# Nanobody variants against the RsbRD N-terminal domain

The target is a bacterial RsbT co-antagonist protein RsbRD N-terminal domain-containing protein.

Target sequence: MSKFLLDTSFHIVYRAFTIIKNIIAIMRLEETLKEKSSKIIKRWRDKIIESYPEDTRRFLKKEKDRFANPVGHTITNEIESLFYAFVNKDEEQVVNSLNHIIRIRAIHDFTPSSALYFVLELKDIIKDETEWDSYSKDEKEELDRRISALLLKAFDIYEQCRYKLYELRVNEVREQVGGLLKMANLVYEIPDMTSK

Starting nanobody, numbered sequentially: QVQLQESGGGLVQPGGSLRLSCAASGSDFWVILMGWYRQAPGKQREQVATISGMGRIDYADSVKGRFTISRDNAKNTVYLQMNSLKPEDTAVYYCNAGFYRSRGPRQESWGQGTQVTVSS

Nothing here is measured: all structures and effects on binding are model predictions.

## 1. p.Arg56Ile

With p.Arg56Ile in CDR2, computed binding goes down sharply. The binder's Arg56 hydrogen-bonds to target His73 and rests against Thr76, whereas the variant has no reliable binding pose. Isoleucine is shorter and nonpolar, so it probably suits this polar patch poorly.

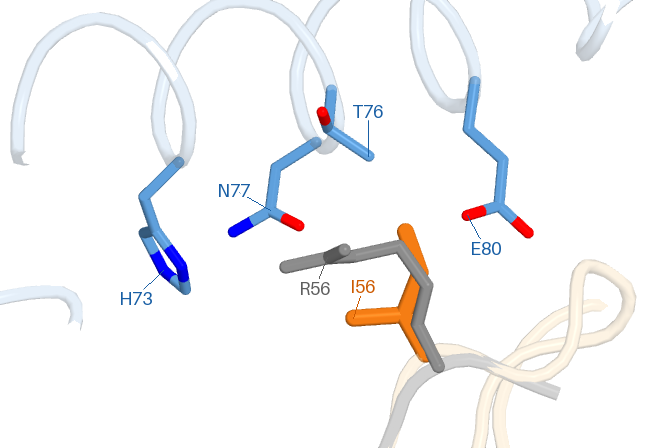
p.Arg56Ile overlaid on the parent pose near target His73 and Thr76, with the old side chain gray, the new one orange and target residues blue. Each close-up shows one of several predicted models, with close polar atoms joined by dashes; some don't hold up in repeat predictions, and the text doesn't count them.

## 2. p.Arg56Phe and p.Arg106Glu

Together, p.Arg56Phe and p.Arg106Glu are predicted to be severely damaging, and the model cannot place the binder with confidence. Phenylalanine cannot reproduce the hydrogen bond to target His73. In CDR3, Arg106 bonds through its backbone to target Asp90, which a glutamate might repel. Either mutation could be responsible.

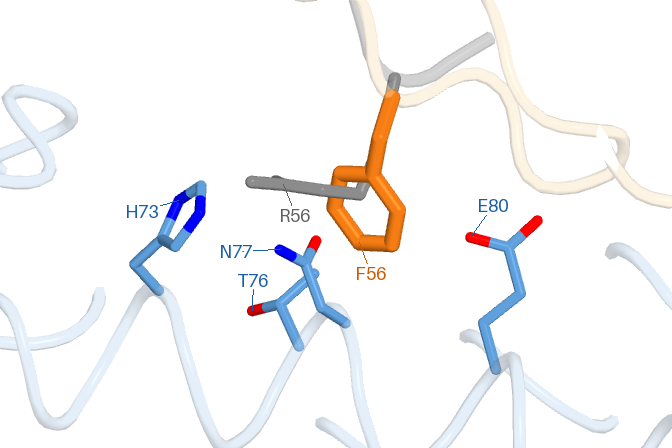
p.Arg56Phe overlaid on the parent pose near target His73, Thr76 and Glu80.

## 3. p.Met54Ser

Predicted affinity increases with p.Met54Ser in CDR2. Methionine lies against target Ser38, Ile41, Lys42 and Glu80. Serine gives up that packing, keeps the backbone hydrogen bond to Glu80 and adds side-chain bonds to Arg45 and Glu80.

A small hydroxyl seems to suit these charged partners, even though binder Arg56 now sits near the positive Arg45 and binder Gly104 loses its backbone bond to target Asn88. This variant becomes the parent sequence.

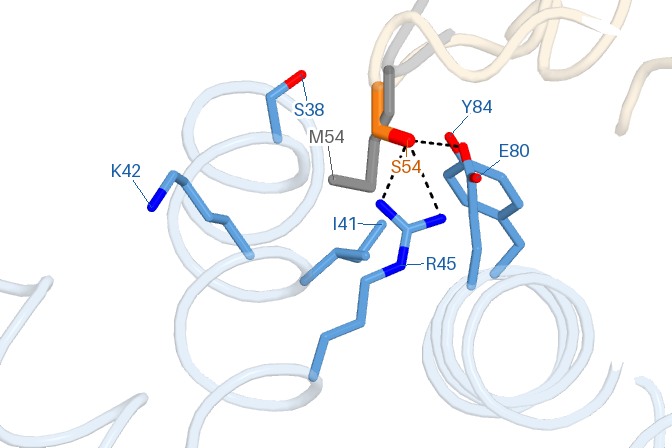
p.Met54Ser with target Ile41, Lys42, Arg45 and Glu80.

## 4. p.Tyr100Asp and p.Arg101Leu

The CDR3 pair p.Tyr100Asp and p.Arg101Leu ranks far worse, with no dependable pose. Binder Tyr100 packs against target Tyr84, Asn88 and Asp90 and hydrogen-bonds to Asp90, while Arg101 only grazes Asn88. Replacing the ring with a negative charge near Asp90 is a plausible cause, but the effects are not separated.

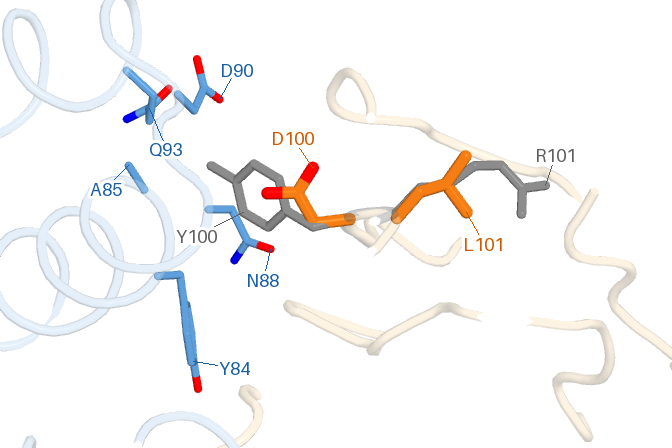
p.Tyr100Asp and p.Arg101Leu overlaid on the parent pose near target Tyr84, Asn88 and Asp90.

## 5. p.Ser52Thr

The CDR2 mutation p.Ser52Thr is predicted to be tolerated, ranking about level with the parent sequence. Threonine retains serine's hydrogen bond to target Glu80 and adds packing against it. Binder Gly53 loses a backbone bond to Glu80, which may offset the gain. The mutation is not kept at this stage.

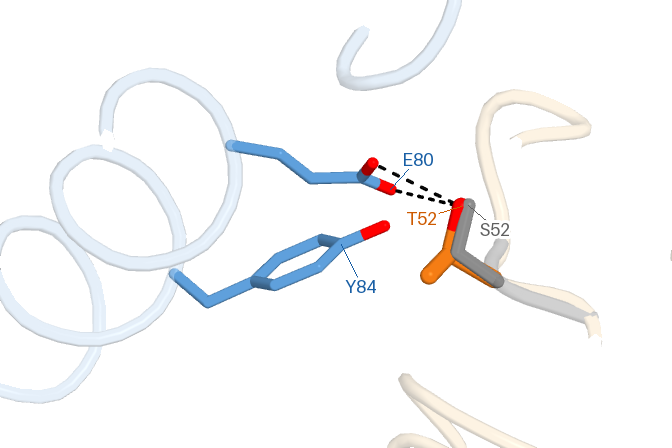
p.Ser52Thr with target Glu80 and Tyr84.

## 6. p.Val31Ile

Computed binding is essentially unchanged by p.Val31Ile in CDR1. Neither side chain makes lasting contact with the target. Elsewhere, binder Ser54 gains a backbone bond to target Tyr84 while Gly53 loses its bond to target Glu80. The parent sequence keeps valine.

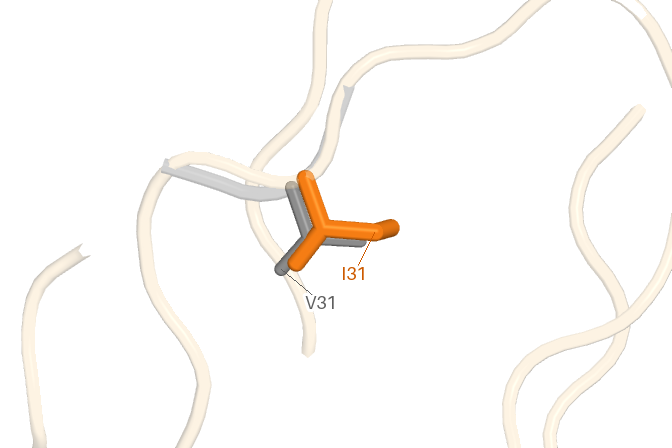
p.Val31Ile, with no target residue close enough to draw.

## 7. p.Tyr100Arg

On its own, p.Tyr100Arg is expected to hurt binding badly, and no convincing complex emerges. Arginine could in principle pair with target Asp90, but it lacks the ring that lies against target Tyr84 and Asn88. A complementary charge is apparently no substitute for tyrosine's fit.

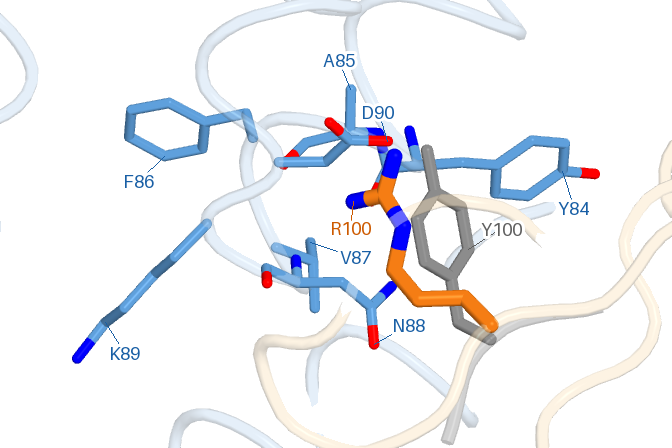
p.Tyr100Arg overlaid on the parent pose near target Tyr84, Asn88 and Asp90.

## 8. p.Ser54Pro and p.Arg56Asp

Predicted affinity decreases when p.Ser54Pro is combined with p.Arg56Asp. Proline packs against target Ser38, Ile41 and Glu80 and makes a backbone bond to Lys42, but serine's bonds to Arg45 and Glu80 disappear, as does the bond from binder Gly53 to Glu80.

Binder Asp56 turns arginine's repulsion with target Arg45 into a salt bridge, yet it sits near the negative Glu80 and loses the parent's hydrogen bond to Asn77. The disruption around Glu80 may outweigh the salt bridge, though neither mutation is tested alone.

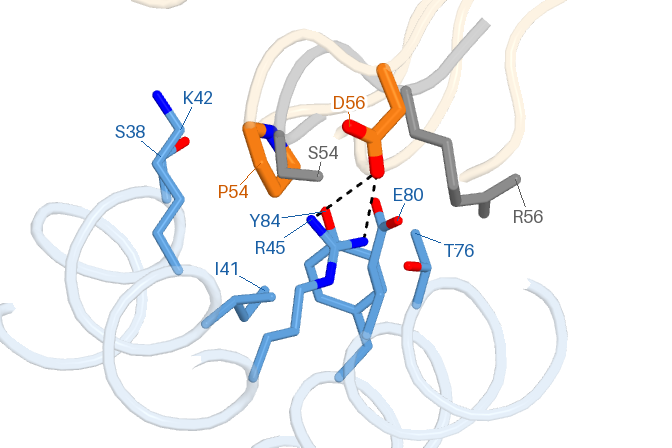
p.Ser54Pro and p.Arg56Asp with target Ile41, Lys42, Arg45 and Glu80.

## 9. p.Asp58Pro and p.Tyr100Leu

The variant carrying p.Asp58Pro and p.Tyr100Leu ranks much worse, and its pose is unresolved. In the parent sequence, Asp58 of CDR2 hydrogen-bonds to target His73, and Tyr100 to target Asp90. Neither new side chain can make such a bond, and proline also constrains the backbone, so both could contribute.

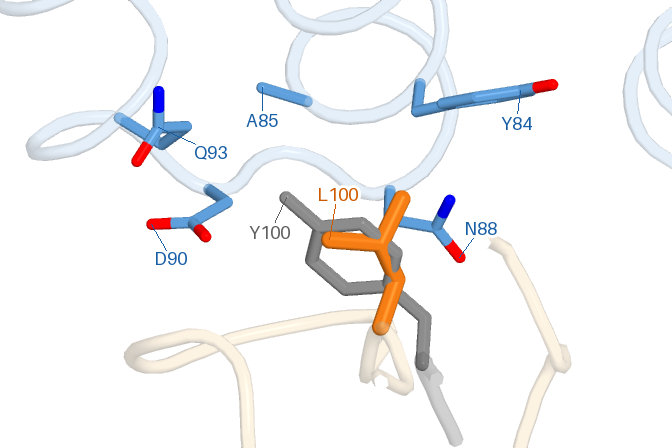
p.Tyr100Leu overlaid on the parent pose near target Tyr84, Asn88 and Asp90.

## 10. p.Ser54His and p.Arg106Pro

Introducing p.Ser54His with p.Arg106Pro sends computed binding far down and leaves no trustworthy pose. Histidine may be too bulky for serine's place by target Arg45 and Glu80. Proline lacks a backbone NH and could disturb the bond from binder position 106 to target Asp90. The individual effects are unknown.

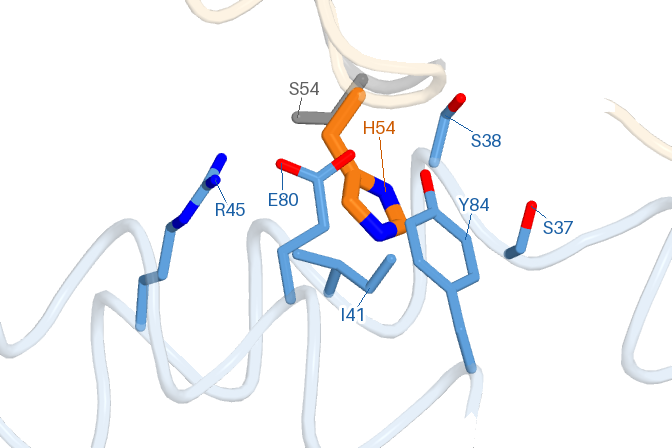
p.Ser54His overlaid on the parent pose near target Ile41, Arg45 and Glu80.

## 11. p.Ile57Thr

The CDR2 mutation p.Ile57Thr is expected neither to help nor to hurt. Neither isoleucine nor threonine holds a contact with the target, so the added hydroxyl apparently finds no partner there. The parent sequence is unchanged.

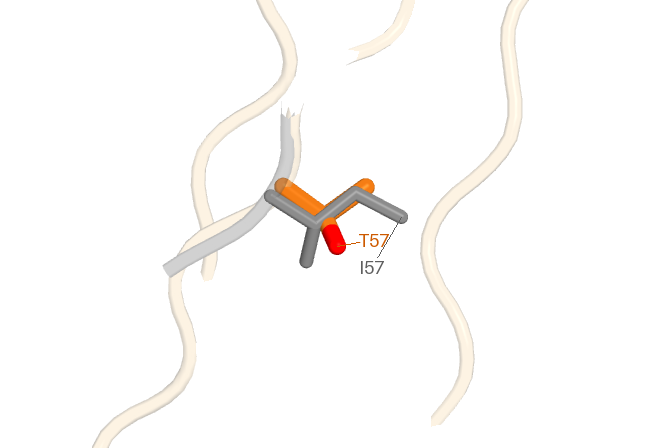
p.Ile57Thr, with no target residue near enough to show.

## 12. p.Ser52Thr and p.Arg103Gly

Combining p.Ser52Thr with p.Arg103Gly is predicted to be advantageous. Thr52 again bonds to and packs against target Glu80. In CDR3, Arg103 lies against the like-charged target Lys89, whereas glycine only brushes Asn88. Binder Arg101 and Gly104 gain backbone bonds to Asn88, and Tyr100 adds packing on target Ala85. Binder Trp30 loses contact with target Ser37 and Asn88.

Relieving the repulsion may let a more flexible loop settle onto the target. Thr52 alone is neutral, but Gly103 is not tested alone, so the gain belongs to the pair. Both enter the parent sequence.

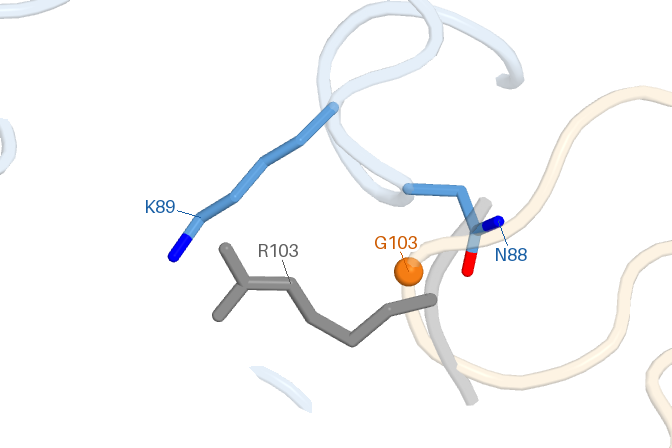
p.Arg103Gly with target Asn88 and Lys89.

## 13. p.Tyr100Phe and p.Gly103Asp

Predicted affinity decreases steeply with p.Tyr100Phe and p.Gly103Asp, and the binder's placement becomes uncertain. Phenylalanine keeps the ring but lacks the hydroxyl for bonding to target Asp90. Aspartate could pair with target Lys89, but it is less flexible than glycine and might repel Asp90. The loss cannot be assigned to the hydroxyl alone.

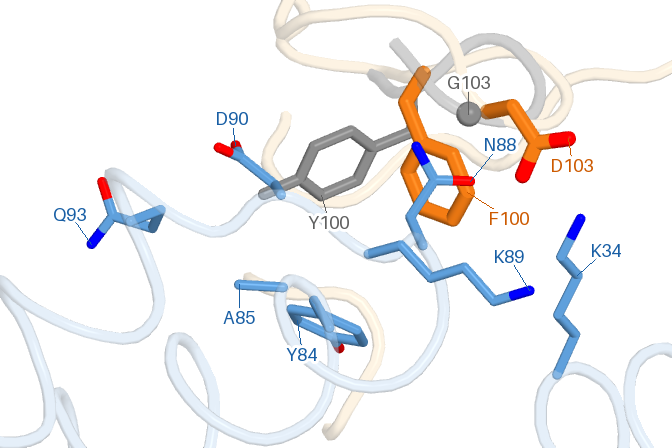
p.Tyr100Phe and p.Gly103Asp overlaid on the parent pose near target Tyr84, Asn88, Lys89 and Asp90.

## 14. p.Tyr100Trp

The single mutation p.Tyr100Trp is predicted to be highly damaging, again without a credible pose. Tyrosine fits against target Tyr84, Ala85, Asn88 and Asp90. Tryptophan is larger and presents its hydrogen-bond donor differently, which suggests that the site needs tyrosine's particular geometry as well as an aromatic ring.

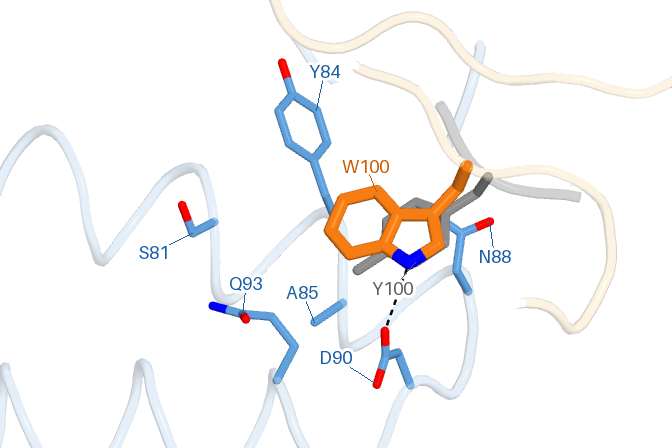
p.Tyr100Trp with target Tyr84, Ala85, Asn88 and Asp90.

## 15. p.Thr52Ile

With p.Thr52Ile, the binder ranks far worse. Isoleucine still packs against target Glu80 but cannot hydrogen-bond to it, and binder Ser54 loses its bond to target Arg45 and its backbone bond to Glu80.

A new salt bridge from binder Arg56 to Glu80 does not compensate, nor do backbone bonds from binder Gly53 and Ser54 to target Ser38 and Tyr84, respectively. Since serine and threonine perform alike, their shared hydroxyl is probably what matters.

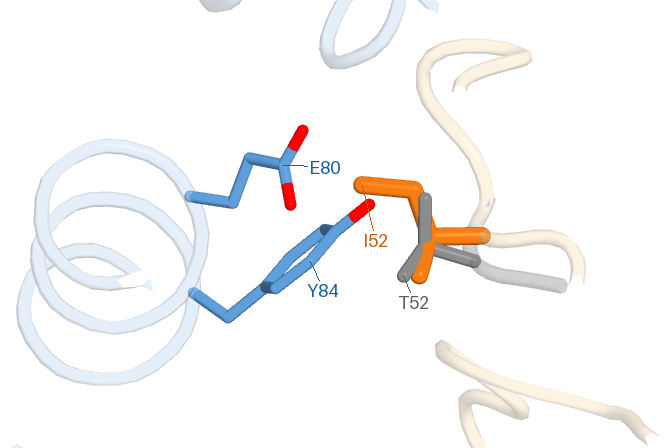
p.Thr52Ile with target Glu80 and Tyr84.

## 16. p.Arg56Gln

Computed binding holds about steady with p.Arg56Gln. Glutamine keeps the packing on target Thr76 and loses the hydrogen bond to Asn77, so neither that bond nor the positive charge appears essential in this parent sequence. Compared with isoleucine in the starting design, a flexible polar side chain seems better accommodated. Arginine is retained.

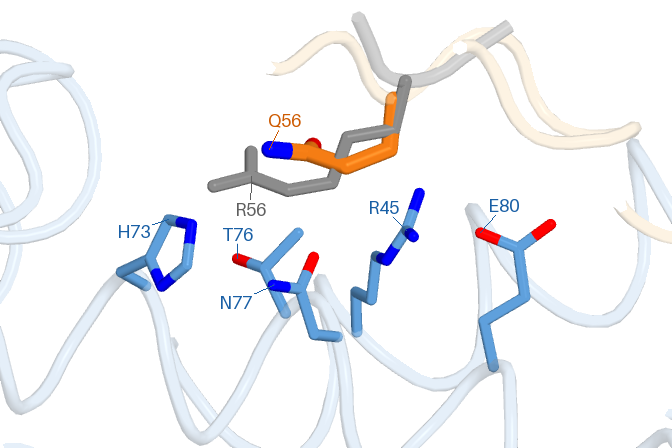
p.Arg56Gln with target Arg45, Thr76, Asn77 and Glu80.

## Final design and target preferences

The best design is variant 12, carrying p.Ser52Thr, p.Met54Ser and p.Arg103Gly. It ranks far better than the starting nanobody, and its predicted interface is moderately confident.

Final sequence: QVQLQESGGGLVQPGGSLRLSCAASGSDFWVILMGWYRQAPGKQREQVATITGSGRIDYADSVKGRFTISRDNAKNTVYLQMNSLKPEDTAVYYCNAGFYRSGGPRQESWGQGTQVTVSS

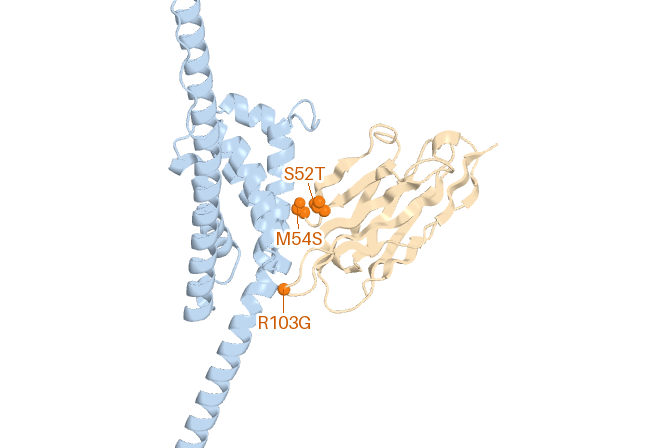
The final complex, with the target pale blue, the binder pale orange and the side chains that differ from the start as orange spheres.

In CDR2, the predictions favor small hydroxyl side chains: serine or threonine at position 52 for target Glu80, and serine at 54 for target Arg45 and Glu80. Position 56, against target Thr76, accepts arginine or glutamine.

In CDR3, they favor tyrosine at 100, packed against target Tyr84, Ala85 and Asn88 and bonded to Asp90. Glycine at 103, introduced with Thr52, accompanies backbone bonds from binder positions 101 and 104 to target Asn88, while the backbone of 106 holds target Asp90. In CDR1, Trp30 covers target Lys34, Tyr84 and Val87, and Ile32 also meets Tyr84, although neither binder residue is varied. The mutations at binder positions 31 and 57 make little difference.

The predictions argue against replacing Tyr100, putting nonpolar side chains at 52 or 56, and probably placing a positive charge beside target Lys89. Overall, they favor a binder that preserves the hydrogen bonds around target Glu80 and the aromatic packing on target Tyr84.